Engineer: The target is an ASCH domain-containing protein from Streptosporangiales: MIADPKHFYRSYTTQELNRLMTSRPAAHVAPRAREMNLYRRYFDLVANGTKTIEVRVQYPNLRNLAVGNHIRFVCGRDDALTRVKRVARYTSFEEMLDAEGPQRVDPTSPRDLQLTNIRHIYGPEKEALGVLAIEIELLDASAS

The starting design is a 63-residue minibinder: SEEKEEVYQRHLKKMRPYMTPRMIKDVRRNFDRLVAQGVSKEDIEEILKDLAQPIMDRYQPGY

Backbone model:
Amino acid sequence: MIADPKHFYRSYTTQELNRLMTSRPAAHVAPRAREMNLYRRYFDLVANGTKTIEVRVQYPNLRNLAVGNHIRFVCGRDDALTRVKRVARYTSFEEMLDAEGPQRVDPTSPRDLQLTNIRHIYGPEKEALGVLAIEIELLDASAS
Amino acid sequence: SEEKEEVYQRHLKKMRPYMTPRMIKDVRRNFDRLVAQGVSKEDIEEILKDLAQPIMDRYQPGY
């Protein structure tokens, strides 16, 4: 059985898409927080304040991520609002874990298990895009 | 129009890997509504460009 990552995250509802396609950001309106998905296990660690480093690969949508930006992590009906404190770039997940400290990424798992799990999410082609470590500060968390 | 349809297809191709079948149908429905309302090609393109980041941001869960 192969789980498709698309089945484990909050996709846009019809109402949300309708809103996105009927409004445009006005030049004077501050941007809303970016909404990014996390799997339940990692979402819970962000929401309880113990995971302070989020790991991504350098997809084009993350090119302009900067210190001071807000990210609202979402999982199911829950969200956790964070502020970006730092964005660091690495060439591999190993380099990133060694530089950032695995306990800040996932305080419940040892480094080598983290590496295995990260590579399960991202294949080697995705790792080759480059690795981002996003240091986050929890501002607010909610659960339904 | 053919010009508005070309804009739609070009931007949909970029976004499609990050979308569910329902999302694709919803975007098409909204595009058709904008065309019926007489919204300009330039305004339609701006709306479609602004969709890419939020759709991609919600697609890939991280670690």
């Amino acid at each position: 059985m192969i789980a498709d990552p698309k089945h484990f995250y909050r996709s846009y509802t019809t109402q949300e898409l309708n809103r996105l396609m009927t409004s445009r950001p006005a030049a004077h309106v501050a941007p809303r927080a970016r909404e990014m998905n996390l799997y339940r296990r990692y979402f819970d660690l962000v929401a309880n304040g113990t995971k302070t480093i989020e790991v991504r690969v350098q997809y084009p949508n993350l090119r302009n991520l900067a210190v001071g930006n807000h990210i609202r992590f979402v999982c199911g009906r829950d969200d956790a609002l964070t502020r970006v404190k730092r964005v660091a770039r690495y060439t591999s997940f190993e380099e990133m874990l060694d530089a950032e400290g695995p306990q800040r990424v996932d305080p419940t798992s040892p480094r080598d298990l983290q590496l295995t799990n990260i590579r399960h999410i991202y294949g080697p082609e995705k790792e080759a895009l480059g690795v981002l470590a996003i240091e986050i500060e929890l501002l607010d968390a909610s659960a339904s | 129009s053919e010009e508005k349809e070309e804009v739609y297809q070009r931007h949909l191709k970029k976004m499609r890997p990050y979308m569910t079948p329902r999302m694709i149908k919803d975007v098409r429905r909204n595009f058709d509504r904008l065309v019926a309302q007489g919204v300009s090609k330039e305004d339609i393109e701006e709306i479609l460009k602004d969709l890419a980041q939020p759709i991609m941001d919600r697609y890939q869960p991280g670690y």

How does it sit on the target?

Analyst: The structures, and every verdict on whether a change helps, hurts or leaves binding alone, are computed rather than measured. The binder's second and third helices lay Met23, Val27, Ile47, Leu51 and Ile55 over a hydrophobic patch formed by target Tyr12, Leu17, Leu20 and Met21. Further along, binder Asp57 and Arg58 form salt bridges. The tail then runs across the target, placing binder Pro61 by target Tyr39 and binder Tyr63 among target Tyr42, Val105 and Ile118.

Engineer: What does I55V do, in the third helix?

Analyst: It is predicted to bind much more weakly than the start. Binder Ile55 rests against target Tyr12, whereas the mutant has no reliable docked position. Valine is one carbon smaller, so it may fall short of the aromatic ring.

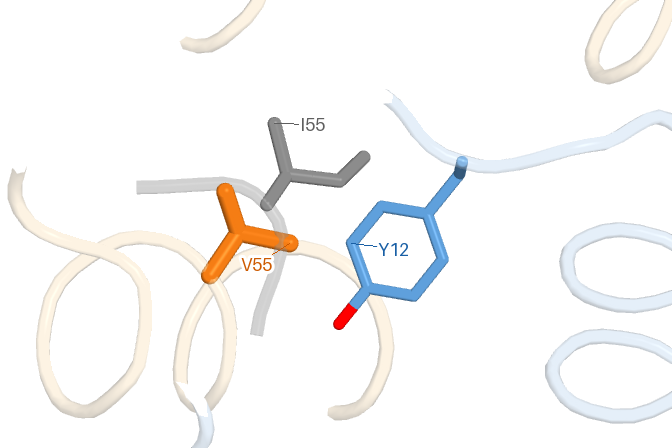
I55V is overlaid on the earlier pose beside target Tyr12, with the old side chain gray, the new one orange and the target blue. Dashes in these pictures mark polar contacts in a single prediction; the text counts only contacts that most of the models share.

Engineer: How about L51G+Q53A+Y63W, spanning that helix and the tail?

Analyst: This mutant comes out far behind the start in the prediction, with no dependable placement. Originally, binder Leu51 covers target Leu20 and Met21, binder Gln53 lies along target Arg34, and binder Tyr63 hydrogen-bonds to target Asp106. Glycine removes hydrophobic surface and loosens helices, alanine shortens the reach, and tryptophan adds bulk without a hydroxyl. Any of these could contribute.

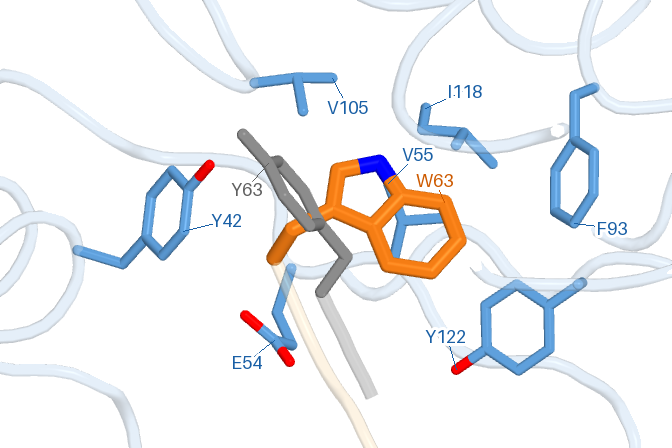
Y63W is shown with target residues including Tyr42, Val105, Ile118 and Tyr122.

Engineer: And R58K, late in the third helix?

Analyst: It is predicted to destabilize the complex severely. In the start, binder Arg58 forms salt bridges with target Glu16 and Glu35, leans on target Tyr12 and hydrogen-bonds to the backbone of target Ser11. Lysine keeps the charge, yet no convincing complex emerges. That suggests the site needs arginine's flat guanidinium group, which donates hydrogen bonds in several directions.

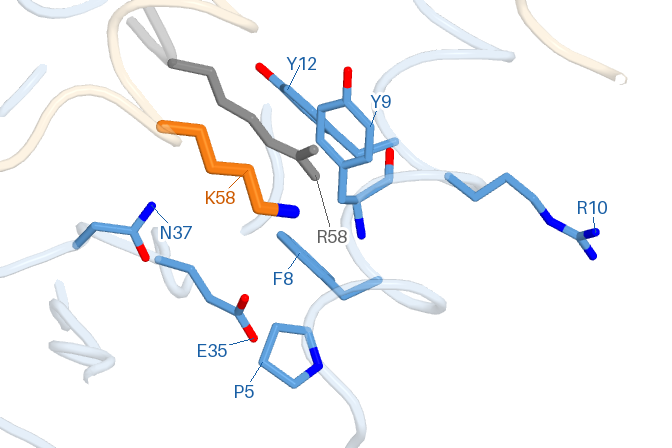
R58K is overlaid on the earlier pose near target Arg10, Tyr12, Glu35 and Asn37.

Engineer: What happens with D26A+V27L+D50N, across the second and third helices?

Analyst: The mutant is predicted to bind more weakly than the start. Binder Ala26 still touches target Thr14 but loses aspartate's hydrogen bond to it. Binder Leu27 keeps target Met21, while binder positions 23, 26 and 27 all lose target Leu17. Binder Asp50 only grazes target Pro25, and asparagine makes no lasting contact. The looser second helix may outweigh some packing gained by binder Pro54 and Pro61, though no substitution is isolated.

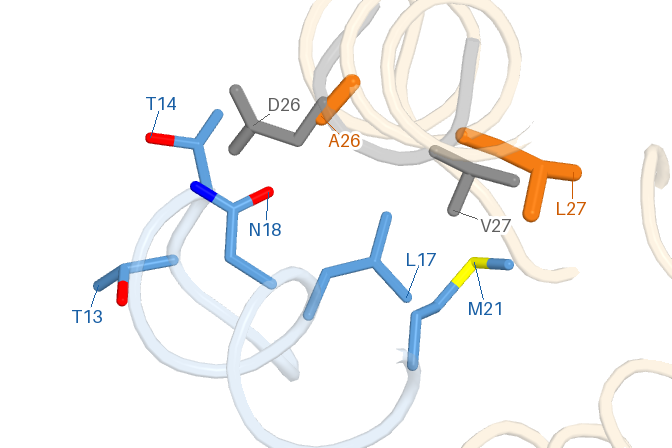
D26A+V27L is shown with target Thr14, Leu17, Asn18 and Met21.

Engineer: What about M23E, in the second helix?

Analyst: It is predicted to impair binding greatly. Binder Met23 lies against target Tyr12 and Leu17, and with glutamate the binder cannot be placed with confidence. Burying a charge against those side chains probably costs too much lost hydration.

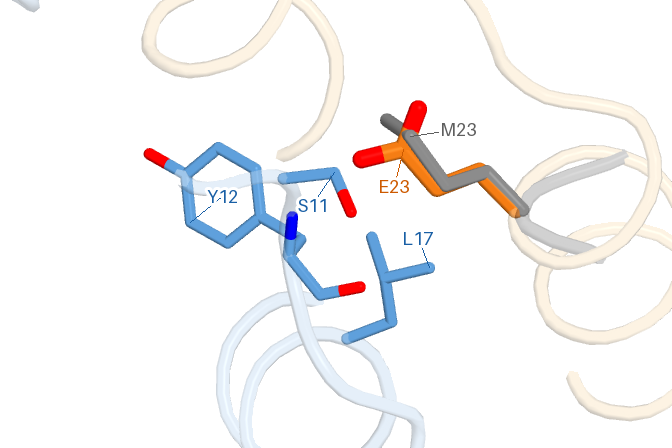
M23E is overlaid on the earlier pose by target Ser11, Tyr12 and Leu17.

Engineer: How does L51F+Q53D+Q60F fare, in the third helix and tail?

Analyst: Far behind the start in the prediction, and without a settled pose. Phenylalanine may crowd the spot where binder Leu51 meets target Leu20 and Met21, and aspartate has less reach than binder Gln53 along target Arg34. Binder Gln60 hydrogen-bonds to target Tyr59, which a phenylalanine side chain cannot do. Their effects cannot be separated.

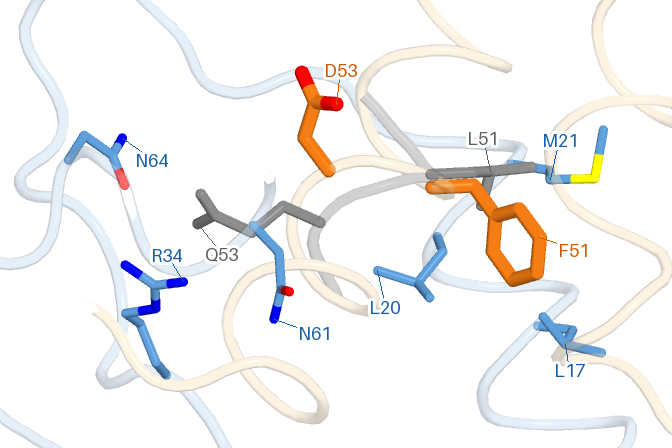
L51F+Q53D is overlaid on the earlier pose near target Leu20, Met21, Arg34 and Asn64.

Engineer: And P17E, over in the first helix?

Analyst: Much weaker binding than the start is predicted. Binder Pro17 has no persistent contact with the target, and the mutant has no trustworthy pose, so the contacts do not explain this.

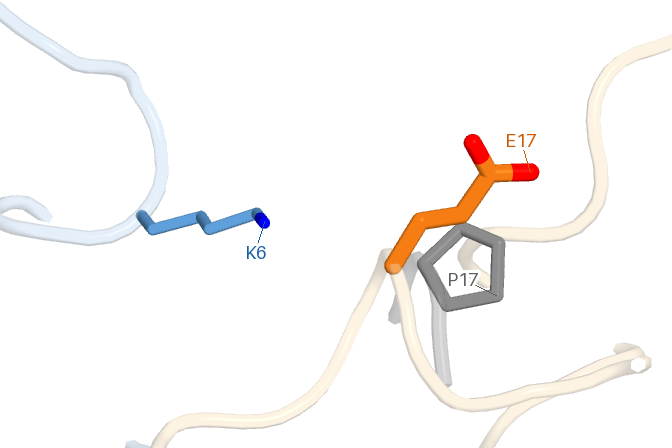
P17E is overlaid on the earlier pose with target Lys6.

Engineer: What does F31R do, in the second helix?

Analyst: It is predicted to destabilize the complex greatly, leaving no clear binding mode. Binder Phe31 only brushes target Met21. Its ring may instead support the binder's own helical packing, a role for which charged arginine is poorly suited.

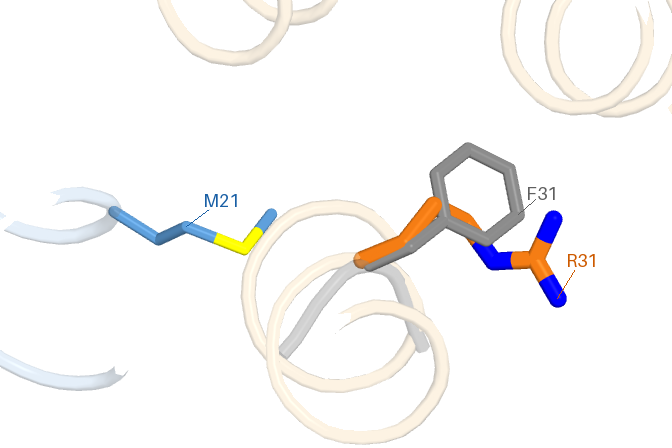
F31R is overlaid on the earlier pose beside target Met21.

Engineer: Take M19F+L48Y+D57L, in the loop after the first helix and in the third helix.

Analyst: That mutant is predicted to bind far more weakly than the start, and its position is uncertain. Binder Met19 has no stable target contact, and binder Leu48 hardly reaches target Met21. Binder Asp57, however, forms a salt bridge with target Arg34 and a hydrogen bond with target Asn61. Leucine can supply neither, although the new aromatic rings could also disturb the fold.

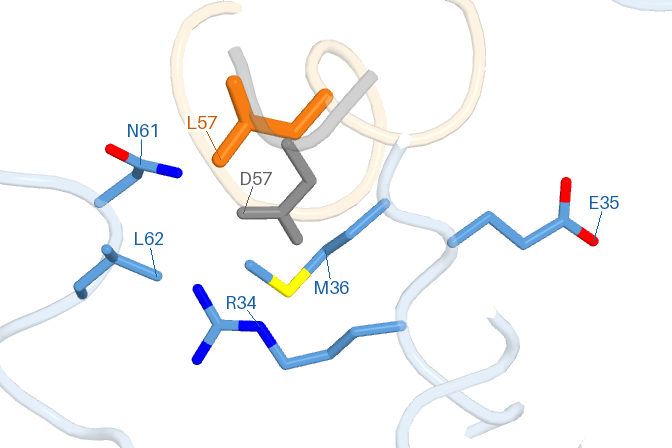
D57L is overlaid on the earlier pose among target Arg34, Met36 and Asn61.

Engineer: And M19I+R33Y+D57V, which also involves the second helix?

Analyst: It comes out far behind the start in the prediction, again with no reliable pose. Binder Arg33 only skims target Met21 and Thr22, while valine removes the charge facing target Arg34. This fits a need for binder Asp57, but both mutants that replace it also replace binder Met19, so the cause stays open.

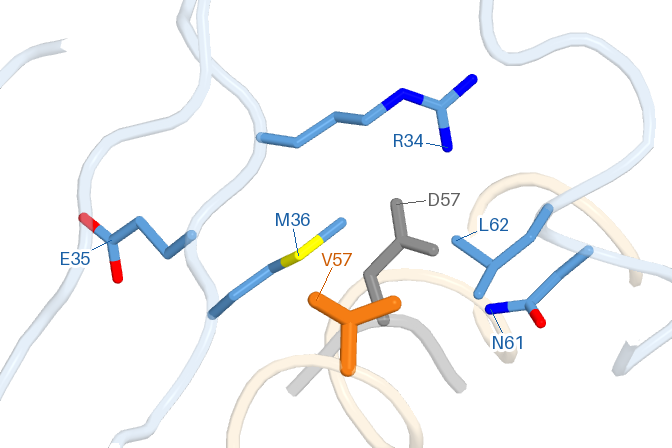
D57V is shown with target Arg34, Met36 and Asn61.

Engineer: What about Y59A, at the end of the binder's third helix?

Analyst: It is predicted to bind more tightly than the start and becomes the running best. Binder Tyr59 rests on target Tyr9, which alanine scarcely reaches. Meanwhile, binder Gln53 gains a hydrogen bond to target Asn64, and binder Pro61 meets target Ile121. Removing the ring may let its neighbors settle more closely.

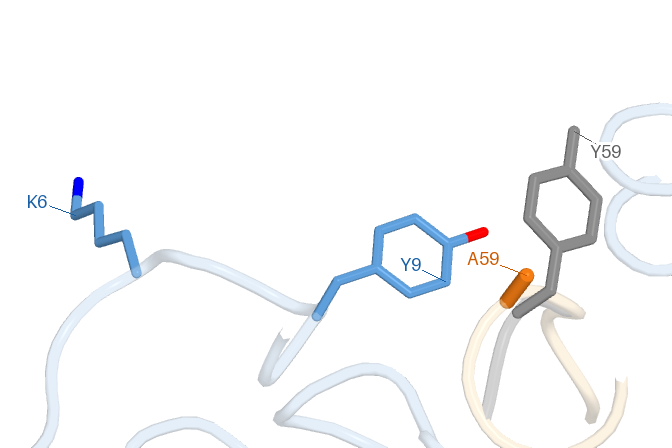
Y59A is shown with target Lys6 and Tyr9.

Engineer: With Y59A carried forward, what does D26I+A59L+Y63I do?

Analyst: It is predicted to impair binding severely. Binder Ile26 keeps the packing but not the hydrogen bond at target Thr14, and binder Leu59 makes only glancing contacts around target Tyr9. Binder Ile63 retains the backbone hydrogen bonds but loses packing against target Val55, Val105, Asp106 and Gln114. Lost polar bonding and a less well filled tail site could both matter.

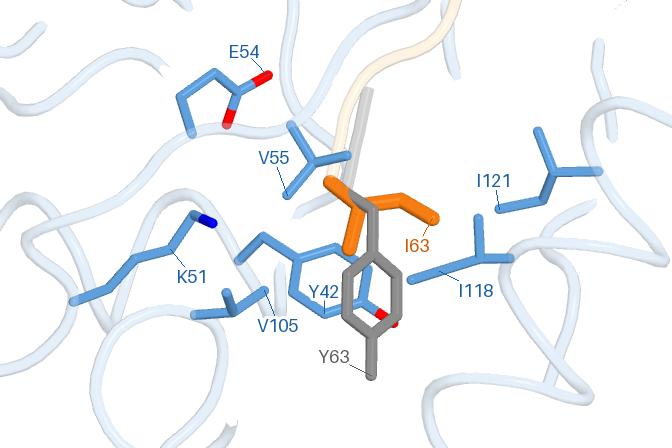
Y63I is shown with target Tyr42, Val55, Val105 and Ile118.

Engineer: And D26F+L48M+Y63L?

Analyst: The prediction puts it far behind the running best. Binder Phe26 reaches target Asn18, but the hydrogen bond to target Thr14 goes, as does binder Asn30's bond to that asparagine. Binder Met48 makes no lasting contact. Binder Leu63 gains target Ile121 while losing target Val105, Asp106 and Gln114. The added hydrophobic contact apparently fails to repay these losses.

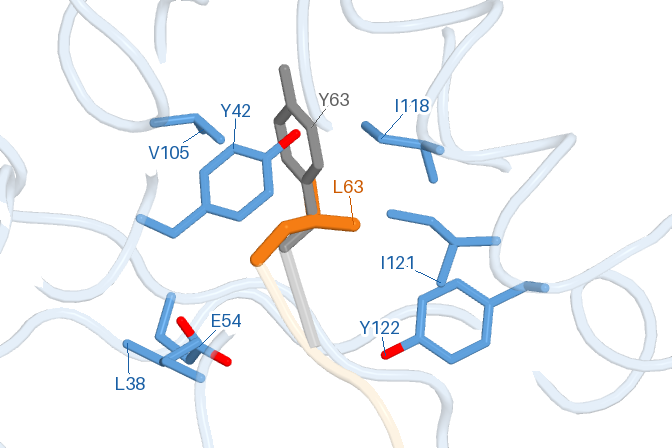
Y63L is shown with target Tyr42, Val105, Ile118 and Ile121.

Engineer: What about R16P, in the first helix?

Analyst: It is predicted to bind much more weakly than the running best, with no credible docking. Binder Arg16 has no regular partner on the target, so contacts offer no explanation. Proline can distort a helix, but any such cost would have to depend on the rest of the sequence.

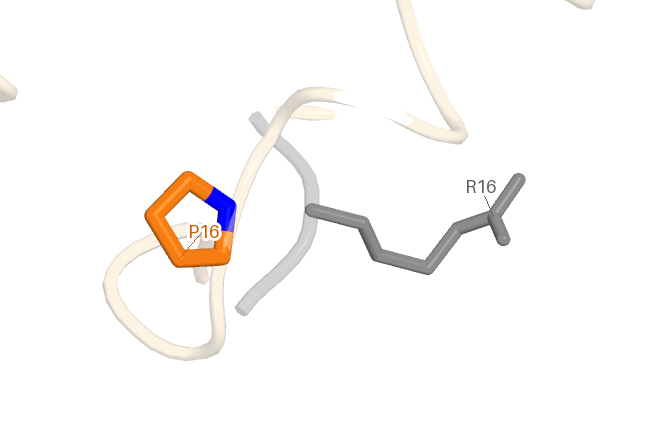
R16P is overlaid on the earlier pose, with no target residue near enough to draw.

Engineer: And Q37E, in the second helix?

Analyst: Predicted binding is essentially unchanged, so the running best stays. Binder Gln37 has no consistent contact, and glutamate just grazes target Ser23. Binder Arg58 loses a hydrogen bond to the backbone of target Arg10, at no evident cost. Position 37 seems peripheral enough to accept a charge.

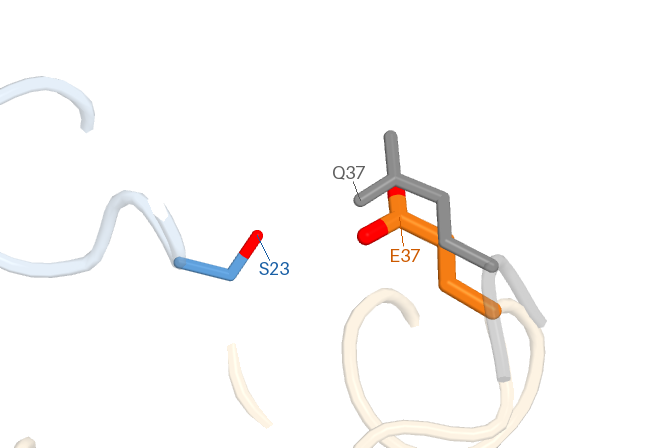
Q37E is shown beside target Ser23.

Engineer: What happens with R16P+Q37E+P54A, one in each helix?

Analyst: Together they are predicted to stabilize the complex, and all three join Y59A in the running best. Binder Pro16 and Glu37 make no sustained target contact. Binder Ala54 keeps proline's backbone hydrogen bond to target Tyr12 and its contact with target Leu20, and adds packing against that tyrosine. Binder Arg58 gains a backbone hydrogen bond with target Glu35, and the tail picks up target Phe8 and Asn117, though binder Val27 loses target Leu17.

Alanine may give the third helix a more regular backbone, but P54A never appears alone and cannot take sole credit. Why R16P is tolerated in this company is unclear.

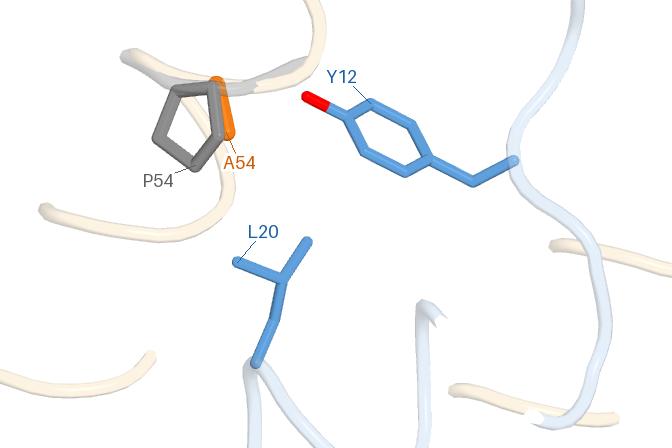
P54A is shown with target Tyr12 and Leu20.

Engineer: What does P17E do on this background?

Analyst: Here it is predicted to improve binding, and it is carried forward. Binder Glu17 lightly touches target Ala3, where proline has no steady partner. Binder Val27 recovers target Leu17, while binder Ala54 loses target Leu20. These small shifts hardly explain the reversal from the starting background. One possibility is that the substitution now relieves the strain of consecutive prolines at binder positions 16 and 17.

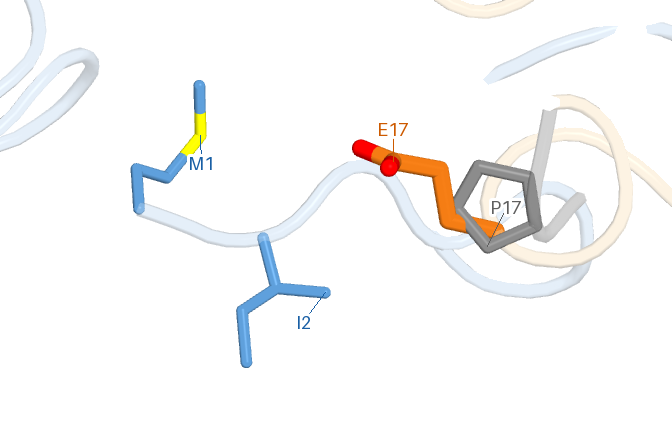
P17E is shown with target Met1 and Ile2.

Engineer: And Y63Q, at the tip of the tail?

Analyst: It comes out behind the running best in the prediction. Binder Gln63 preserves the backbone hydrogen bonds to target Lys51, Glu54 and Val55 and still meets target Tyr42 and Ile118. It loses tyrosine's packing against target Val55, Val105, Gln114 and Asn117. As a lone substitution, it is the clearest sign that the ring adds something beyond the backbone anchoring.

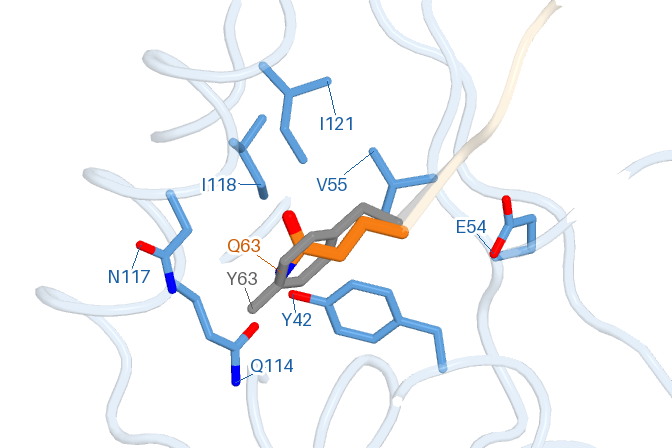
Y63Q is shown with target Tyr42, Val55, Gln114, Asn117 and Ile118.

Engineer: Which design is best overall?

Analyst: The one carrying R16P+P17E+Q37E+P54A+Y59A, which has a confidently modelled interface and is predicted to bind far more tightly than the start: SEEKEEVYQRHLKKMPEYMTPRMIKDVRRNFDRLVAEGVSKEDIEEILKDLAQAIMDRAQPGY

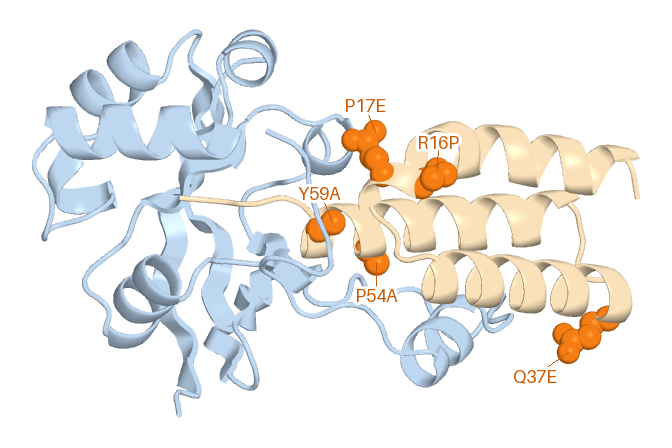
The final complex has the target in pale blue and the binder in pale orange, with the side chains of R16P+P17E+Q37E+P54A+Y59A as orange spheres.

Engineer: So what does this target want from a binder?

Analyst: The predictions favor hydrophobic side chains at binder positions 23, 27, 47, 51 and 55, covering target Tyr12, Leu17, Leu20 and Met21. They also favor arginine at binder position 58, facing target Glu16 and Glu35, and a tail with Pro61 packed in and Tyr63 held by both backbone and ring. Binder Asp26 and Asp57 look worth keeping for target Thr14 and Arg34, although that evidence comes only from combined substitutions. Alanine is preferred to tyrosine at binder position 59, and fits at 54 as part of a combination.

They disfavor a negative charge at binder position 23, arginine at 31, a shorter side chain at 55, lysine at 58 and loss of the tyrosine at 63. Binder positions 16 and 17 have little contact with the target, yet their predicted effects depend strongly on the surrounding sequence, so a substitution there is best judged in the design that will carry it.